# A helical minibinder against Fulvivirga arsenate reductase

The starting design was a 71-residue minibinder that laid two helices across a mostly helical patch of arsenate reductase from Fulvivirga. All structures and outcomes here are computational predictions, and none was checked in the laboratory.

Target sequence: MMVKDNEILFIYNPTSIKDREALAYANSLKHYKVKEYDVTKQVPTKRQLAELSEKLGVGIHSLVNHKSETYIEKYQHADLDRDDLLKAIVKSPSIIKTPIAEFKNTAEFVDSTYEFIKKDMKNK

Starting binder sequence: SLEEAFEIIARLFSIAYIIERYIAREFGLSPEEYERLKEAVFGPLRRLAAILVEEEEEEEEEEEEEDFFDN

This is the structural model for those sequences.
């Protein structure tokens, strides 16, 4: 995905309280325009997922929330390779591990709003 | 604890964001009005969060000094 220097693409699931809290904090940032990416309304392409994993510095398996109901019901017992995982995410976007803050050249998982705030305050 | 304080702050940011979106949508703000709204809504919370980060840094420095002496 194309993200400019002054932008954050915030990839989130609006049914998650954790995700909504992190999004709210991201919107408080002075120097960024936050672009919301609701995974329940937009399905990322395989190329977008591959680019995201590269920015995060992780393999595709790390983009999956292995505790999500859909993953457990449909995919946990399958031995999925990289291409199959990409197909599974595109078919079932709810299994994406969210939220993710994507910048121009980097990305990070936002595992907690607390850690997100700490990192932001230290980078001033 | 500091962790509990940060959790409360995160919830305050969520409430502030709900208010900000409501006002921005309801009144059709100009870009300048929107920025003033964001500062008014988020500014105090960001200042409070900065204070808590400073408190946490002091605690971490104290812990590192103790570990260093136990070397």
């Amino acid at each position: 995905m194309m993200v400019k220097d002054n932008e954050i693409l915030f990839i989130y699931n609006p049914t998650s309280i954790k995700d909504r809290e992190a999004l709210a904090y991201a919107n408080s940032l002075k120097h960024y325009k936050v672009k919301e990416y609701d995974v329940t309304k937009q399905v990322p392409t395989k190329r977008q997922l591959a680019e995201l994993s590269e920015k995060l510095g992780v393999g595709i398996h790390s983009l999956v929330n292995h505790k999500s109901e859909t993953y457990i019901e449909k995919y946990q017992h399958a031995d999925l390779d990289r291409d199959d995982l990409l197909k599974a995410i595109v078919k079932s976007p709810s299994i994406i591990k969210t939220p993710i803050a994507e910048f121009k050249n980097t990305a990070e998982f936002v595992d907690s709003t607390y850690e997100f705030i700490k990192k932001d305050m230290k980078n001033k | 604890s500091l962790e509990e304080a940060f959790e409360i702050i995160a919830r305050l940011f969520s409430i502030a964001y709900i208010i900000e979106r409501y006002i921005a949508r309801e009144f059709g703000l100009s870009p300048e009005e929107y920025e003033r709204l964001k500062e008014a809504v988020f500014g105090p919370l960001r200042r409070l969060a900065a204070i808590l980060v400073e408190e946490e840094e002091e605690e971490e420095e104290e812990e590192e000094e103790e570990d260093f002496f136990d070397n």

On the binder's first helix, Phe6 rested on the target's Tyr114 and Ile117, Ala10 on Thr113, and Phe13 on Tyr25 and Ser28. The binder's Tyr17 lay against the target's Leu23, Ala24 and Asn27, and hydrogen-bonded to Asn27 and Glu36.

On the second helix, Lys38 and Phe42 met the target's Asn27, while Arg46 hydrogen-bonded to its Tyr25 and Ser28 and formed a salt bridge with its Asp120. Farther along, the binder's Val53, Glu56 and Glu57 covered the target's Tyr114, Lys118, Met121 and Lys122.

Each round made changes to the binder and compared the result with the baseline, the best design up to that point.

## Round 1: K38Q, F42D and E56R

Owing to K38Q, F42D and E56R, the complex was predicted to weaken. The starting design remained the baseline.

The binder's Lys38 had hydrogen-bonded to the backbone of target Asn27, and its Phe42 had covered target Asn27 and Ser28. Its Glu56 had made a hydrogen bond to target Tyr114 and a salt bridge to target Lys118. The variant could not be placed reliably, so its contacts were unknown. Losing an aromatic ring and bringing a positive charge toward a lysine were both plausible costs.

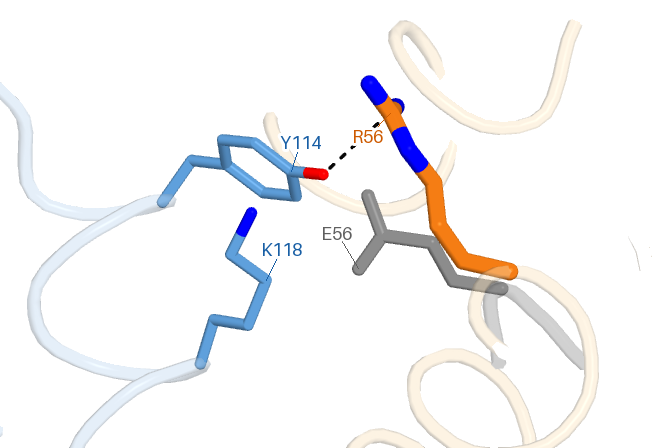
E56R is shown beside the target's Tyr114 and Lys118, with the old side chain gray, the new one orange and target residues blue. Only one of the repeated predictions is pictured each time, with dashes for its possible hydrogen bonds; some don't hold up in repeat predictions, and the text doesn't count them.

## Round 2: S14E and E65G

Binding was examined for the S14E and E65G variant, and the result was a large predicted gain. Both changes entered the baseline.

Ser14, on the binder's first helix, had only grazed the target's Arg20, Glu21 and Ala24. The longer Glu14 lay against Arg20 and Glu21 and formed a salt bridge with Arg20, though its charge also approached that of Glu21. The binder's Ala10 gained contact with target Glu21, and its Arg11 came near the like-charged target Arg20. Position 65 had no lasting target contact in either form. Fuller packing at position 14 may have helped, but the changes were not tested separately.

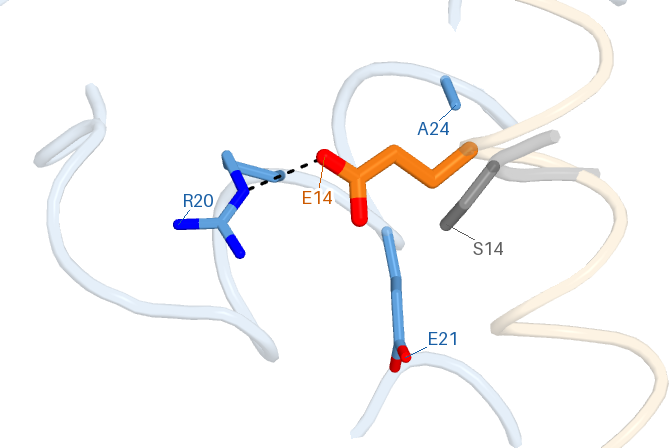
S14E is shown with the target's Arg20, Glu21 and Ala24.

## Round 3: R11S and E14N

Relative to the baseline, R11S and E14N made the design a poorer binder in the prediction. Neither was kept.

The binder's Arg11 had formed a salt bridge with target Glu21, which Ser11 reduced to a hydrogen bond. Asn14 still leaned on the target's Arg20 and Glu21 but, being neutral, made no salt bridge. Giving up the charge pairs at both positions together may have outweighed the relief from nearby like charges.

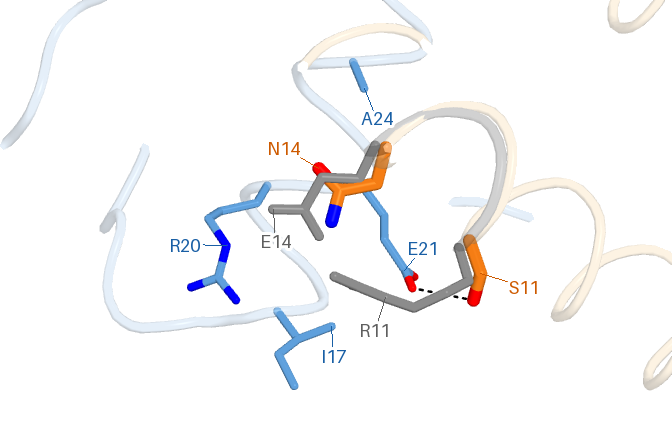
E14N and R11S are shown with the target's Ile17, Arg20, Glu21 and Ala24.

## Round 4: E14N, E56D and E60K

The variant with E14N, E56D and E60K showed much poorer predicted binding, and the baseline stood.

These changes neutralized the binder's partner for target Arg20, shortened its partner for target Lys118, and reversed the charge of its Glu60, which had just brushed the target's Lys118 and Lys122. No dependable arrangement of the complex emerged, so the loss could not be traced to a particular contact.

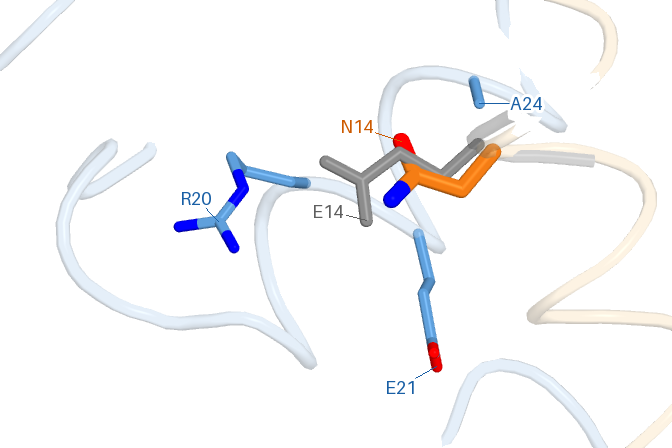
E14N is shown against the target's Arg20, Glu21 and Ala24.

## Round 5: E14N and E56D

In the E14N and E56D variant, the modelled bond with the target was far weaker than in the baseline. The pair was dropped.

The binder's Asn14 touched target Glu21 but no longer Arg20, and its Arg11 lost the salt bridge to Glu21. Asp56 kept the hydrogen bond to target Tyr114 and the salt bridge to target Lys118, although it stopped packing against the tyrosine. The binder's Glu57 gained a salt bridge to target Lys122. The contacts suggested a loosened first helix, and the outcome showed that E60K was not needed for a loss as large as that in round 4.

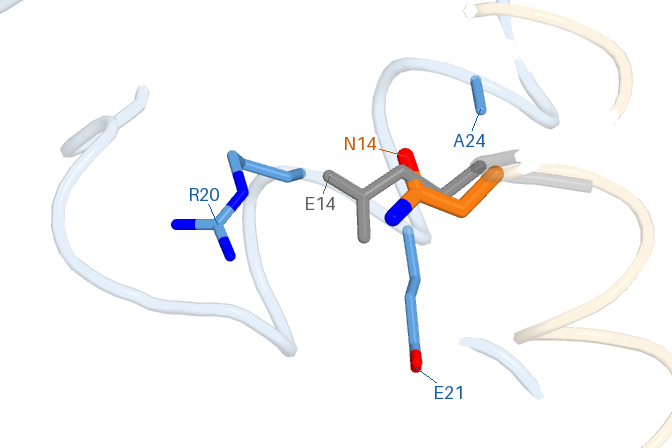
The target's Arg20, Glu21 and Ala24 are drawn around E14N.

## Round 6: R21E, A50L and E57N

With R21E, A50L and E57N engineered into the binder, the target was predicted to find it a much looser partner. None was carried forward.

The binder's Arg21 had sat at the edge of contact with target Glu36, its Ala50 against target Met121, and its Glu57 against target Lys122. The variant's position on the target was uncertain. Leucine may have been too large for the space beside Met121, or the new glutamate may have repelled Glu36.

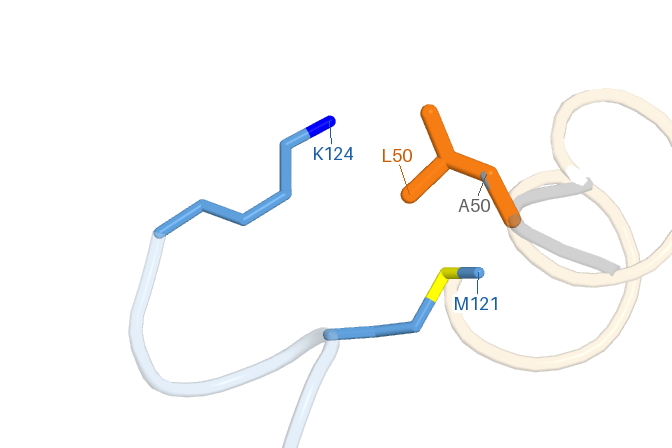
A50L is shown with the target's Met121 and Lys124.

## Round 7: F6H, E14S and E57K

Owing to F6H, E14S and E57K, the computed complex weakened sharply, leaving the baseline in place.

The binder's Phe6 had rested on target Tyr114, its Glu14 on target Arg20 and Glu21, and its Glu57 on target Lys122. No trustworthy structure showed where the replacements lay. Histidine offered a more polar ring, serine had less reach, and lysine risked repelling Lys122, so any of them could have contributed.

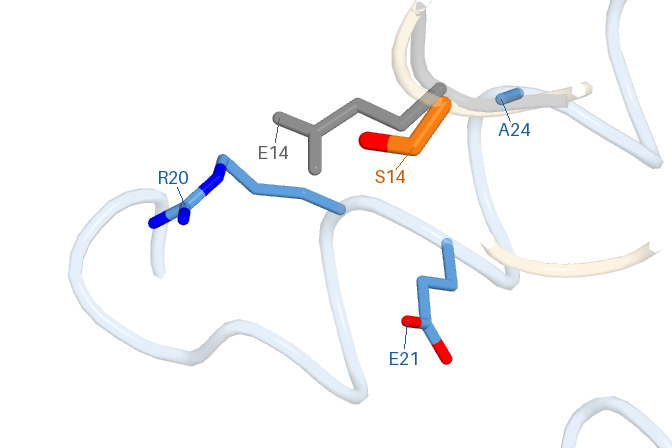
E14S is shown with the target's Arg20, Glu21 and Ala24.

## Round 8: A10H and E57Q

Binding was examined for the A10H and E57Q variant, and the result was a large predicted loss. Both were discarded.

The binder's Ala10 had fitted against the target's Glu21 and Thr113, and its Glu57 against target Lys122. The variant had no reliable placement. Where a methyl group already reached the target, a histidine ring may have crowded the interface, although the loss of negative charge at position 57 could also have mattered.

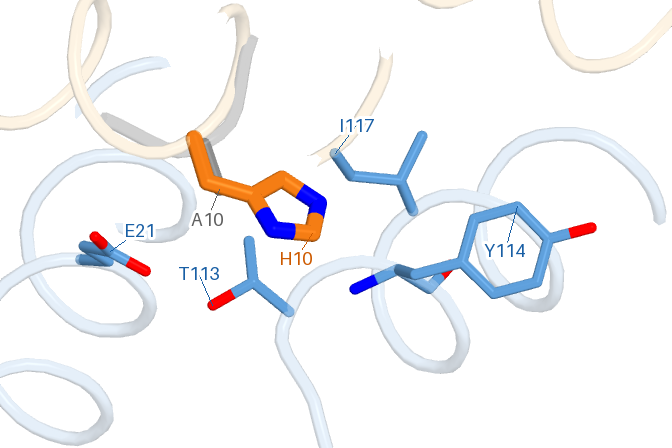
A10H is shown among the target's Glu21, Thr113, Tyr114 and Ile117.

## Round 9: R21E, F42Y and R46H

Relative to the baseline, R21E, F42Y and R46H made the design a poorer binder in the model, and they were not retained.

The binder's His46 still hydrogen-bonded to target Ser28, but lacked the arginine's hydrogen bond to target Tyr25 and salt bridge to target Asp120. Its Tyr42 touched Ser28 but not Asn27, and its position 21 lost the faint contact with target Glu36. The binder's Tyr17 also gave up its contact with target Leu23 and hydrogen bond to target Asn27. A shorter, mostly neutral histidine was probably a poor substitute for arginine in this polar network, though it was not tested alone.

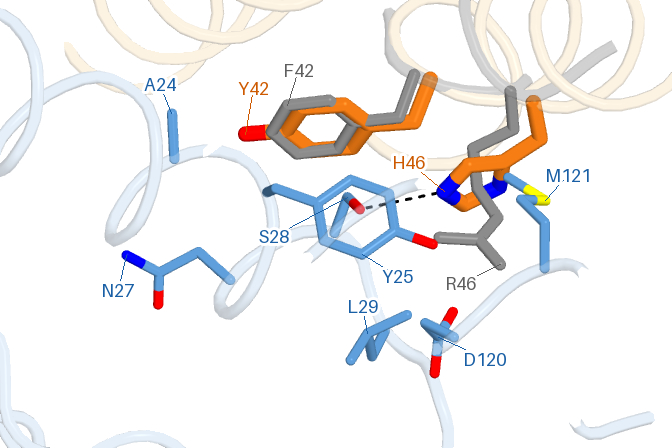
R46H and F42Y are shown with target residues including Tyr25, Asn27, Ser28 and Asp120.

## Round 10: F6E, F13L and F42Y

The variant with F6E, F13L and F42Y showed poorer predicted binding, so the baseline was unchanged.

The binder's Glu6 still met target Tyr114. Its Leu13 touched the target's Ala24 and Tyr25, where phenylalanine had covered Tyr25 and Ser28, and its Tyr42 added target Ala24 to the contacts with Asn27 and Ser28. Although other contacts appeared, the binder's Ala10 came away from the target's Glu21 and Thr113. Removing the rings at positions 6 and 13 may have changed how the first helix sat.

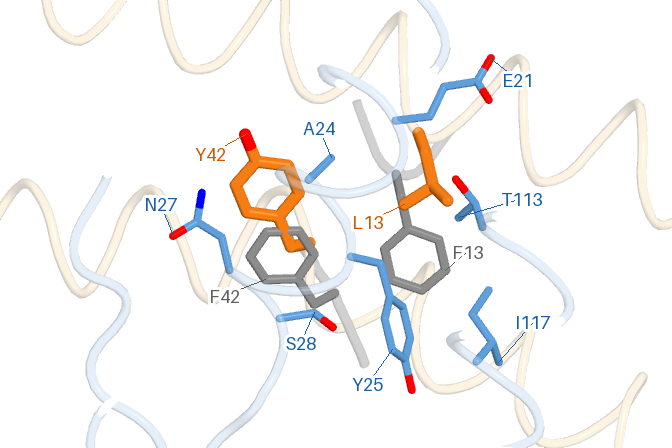
F13L and F42Y are shown with target residues including Ala24, Tyr25, Asn27 and Ser28.

## Round 11: R11S and E56L

In the R11S and E56L variant, the predicted bond with the target was weaker than in the baseline. Neither change was adopted.

The binder's Ser11 only skimmed target Glu21, with which arginine had formed a salt bridge. Its Leu56 still lay on target Tyr114 but could neither hydrogen-bond to it nor pair with target Lys118. Nonpolar contact apparently did not make up for the polar interactions lost on the two helices.

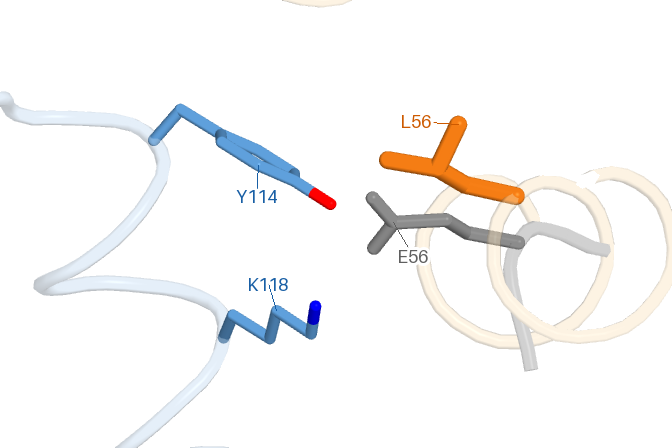
E56L is shown with the target's Tyr114 and Lys118.

## Round 12: A10M, A49R and E60F

With A10M, A49R and E60F built into the binder, the target was expected to find it a far looser partner. The baseline stayed as it was.

The binder's Ala10 had sat against target Glu21 and Thr113, its Ala49 against target Met121, and its Glu60 loosely beside target Lys118 and Lys122. The complex could not be modelled with confidence. As in rounds 6 and 8, a contacting alanine had been enlarged, which pointed to crowding without proving it.

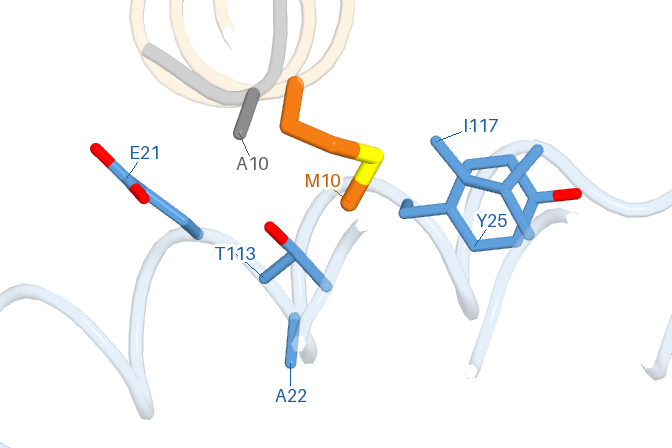
A10M is shown with target residues including Glu21, Tyr25, Thr113 and Ile117.

## Round 13: F6M and E56Y

Owing to F6M and E56Y, the modelled complex weakened, and both were set aside.

The binder's Met6 kept the contact with target Tyr114 and also reached target Ile117. Its Tyr56 made no persistent target contact, forfeiting the hydrogen bond to Tyr114 and the salt bridge to Lys118. The binder's Glu57 gained a salt bridge to target Lys122, but this evidently did not compensate. The missing acid at position 56 seemed the likelier cause.

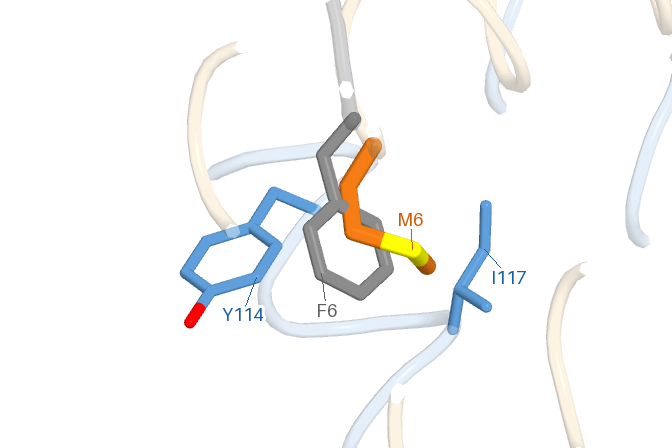
F6M is shown with the target's Tyr114 and Ile117.

## Round 14: E3R, I9L and E56D

Binding was examined for the E3R, I9L and E56D variant, and the result was a predicted gain. All three changes joined the baseline.

The binder's Asp56 preserved the hydrogen bond and packing with target Tyr114 and the salt bridge to target Lys118, while no longer packing on the lysine. Its Leu9 came lightly against target Ile117, and position 3 stayed out of steady contact. These small differences did not explain the gain. Since E56D had also appeared in losing variants, aspartate could only be called acceptable in this setting.

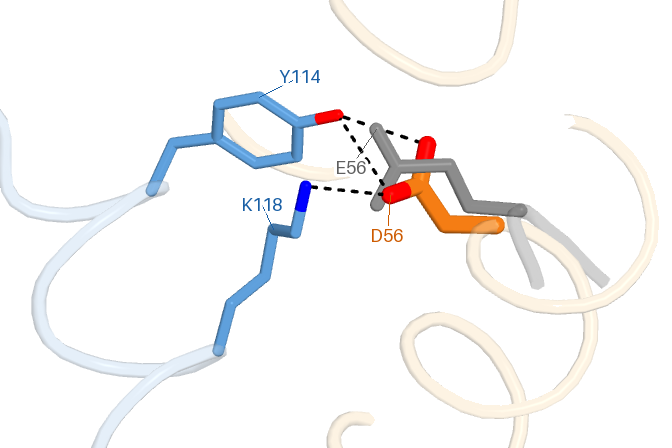
E56D is shown with the target's Tyr114 and Lys118.

## Round 15: E14N and E20I

Relative to the baseline, E14N and E20I made the design a much better binder in the prediction. Both were carried forward.

The binder's Asn14 kept its packing on the target's Arg20 and Glu21, shedding both the salt bridge to the former and the like-charge approach to the latter. The binder's position 20 had no steady target contact as glutamate or isoleucine, so the contacts did not account for so large a gain.

Asn14 and Asp56 had fared badly together in round 5, and this design differed from that one only by E3R, I9L and E20I. Residues with little or no target contact therefore mattered, perhaps through helix packing or overall charge.

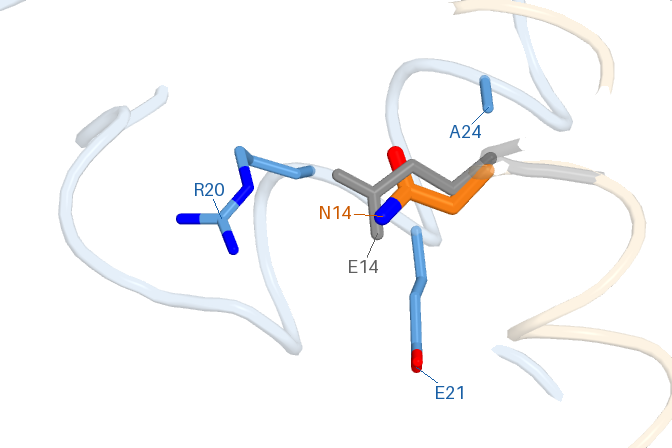
E14N is shown beside the target's Arg20, Glu21 and Ala24.

## Round 16: R25K, E39D and E60K

The variant with R25K, E39D and E60K showed essentially unchanged predicted binding, and the baseline was retained.

The binder's position 25 stayed clear of the target, and its Asp39 just reached target Lys30. Its Glu60 had by now formed a salt bridge with target Lys118, which Lys60 turned into a like-charge approach. The contacts did not explain why this was tolerated, though the binder's Asp56 may have sufficed as the lysine's partner.

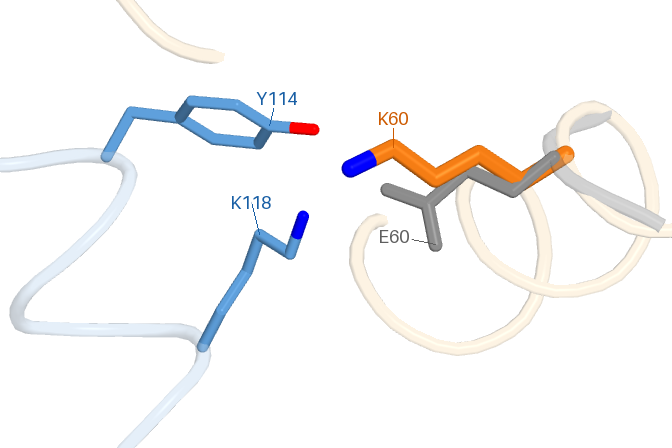
E60K is shown with the target's Tyr114 and Lys118.

## The final design

The best design came from round 15 and carried E3R, I9L, S14N, E20I, E56D and E65G. It was predicted to bind far better than the start, with a confidently modelled interface.

Final binder sequence: SLREAFEILARLFNIAYIIIRYIAREFGLSPEEYERLKEAVFGPLRRLAAILVEEDEEEEEEEEGEDFFDN

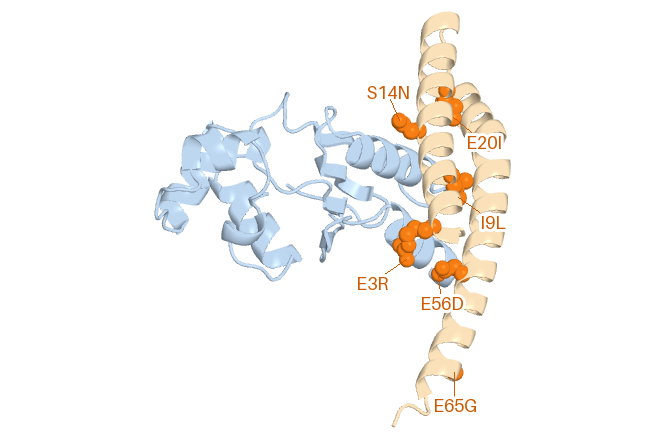
The whole final complex is shown with the target pale blue, the binder pale orange and side chains that differ from the start as orange spheres.

## What this target wants from a binder

The predictions favored keeping the binder's aromatic contacts: Phe6 on target Tyr114, Phe13 on target Tyr25 and Ser28, and Phe42 on target Asn27 and Ser28. They also favored Arg46 linking the target's Tyr25, Ser28 and Asp120, and an acid at binder position 56 to engage target Tyr114 and Lys118. Binder position 14 appeared to need enough reach to pack on target Arg20 and Glu21, with glutamate or asparagine serving depending on the rest of the sequence. The binder's Tyr17 and Val53 were never varied, but stayed in the interface along with Lys38.

The predictions disfavored enlarging the binder's alanines at 10, 49 and 50, replacing Arg11 with serine, and putting leucine, tyrosine or arginine at 56. Because every round combined changes, these preferences remain inferences.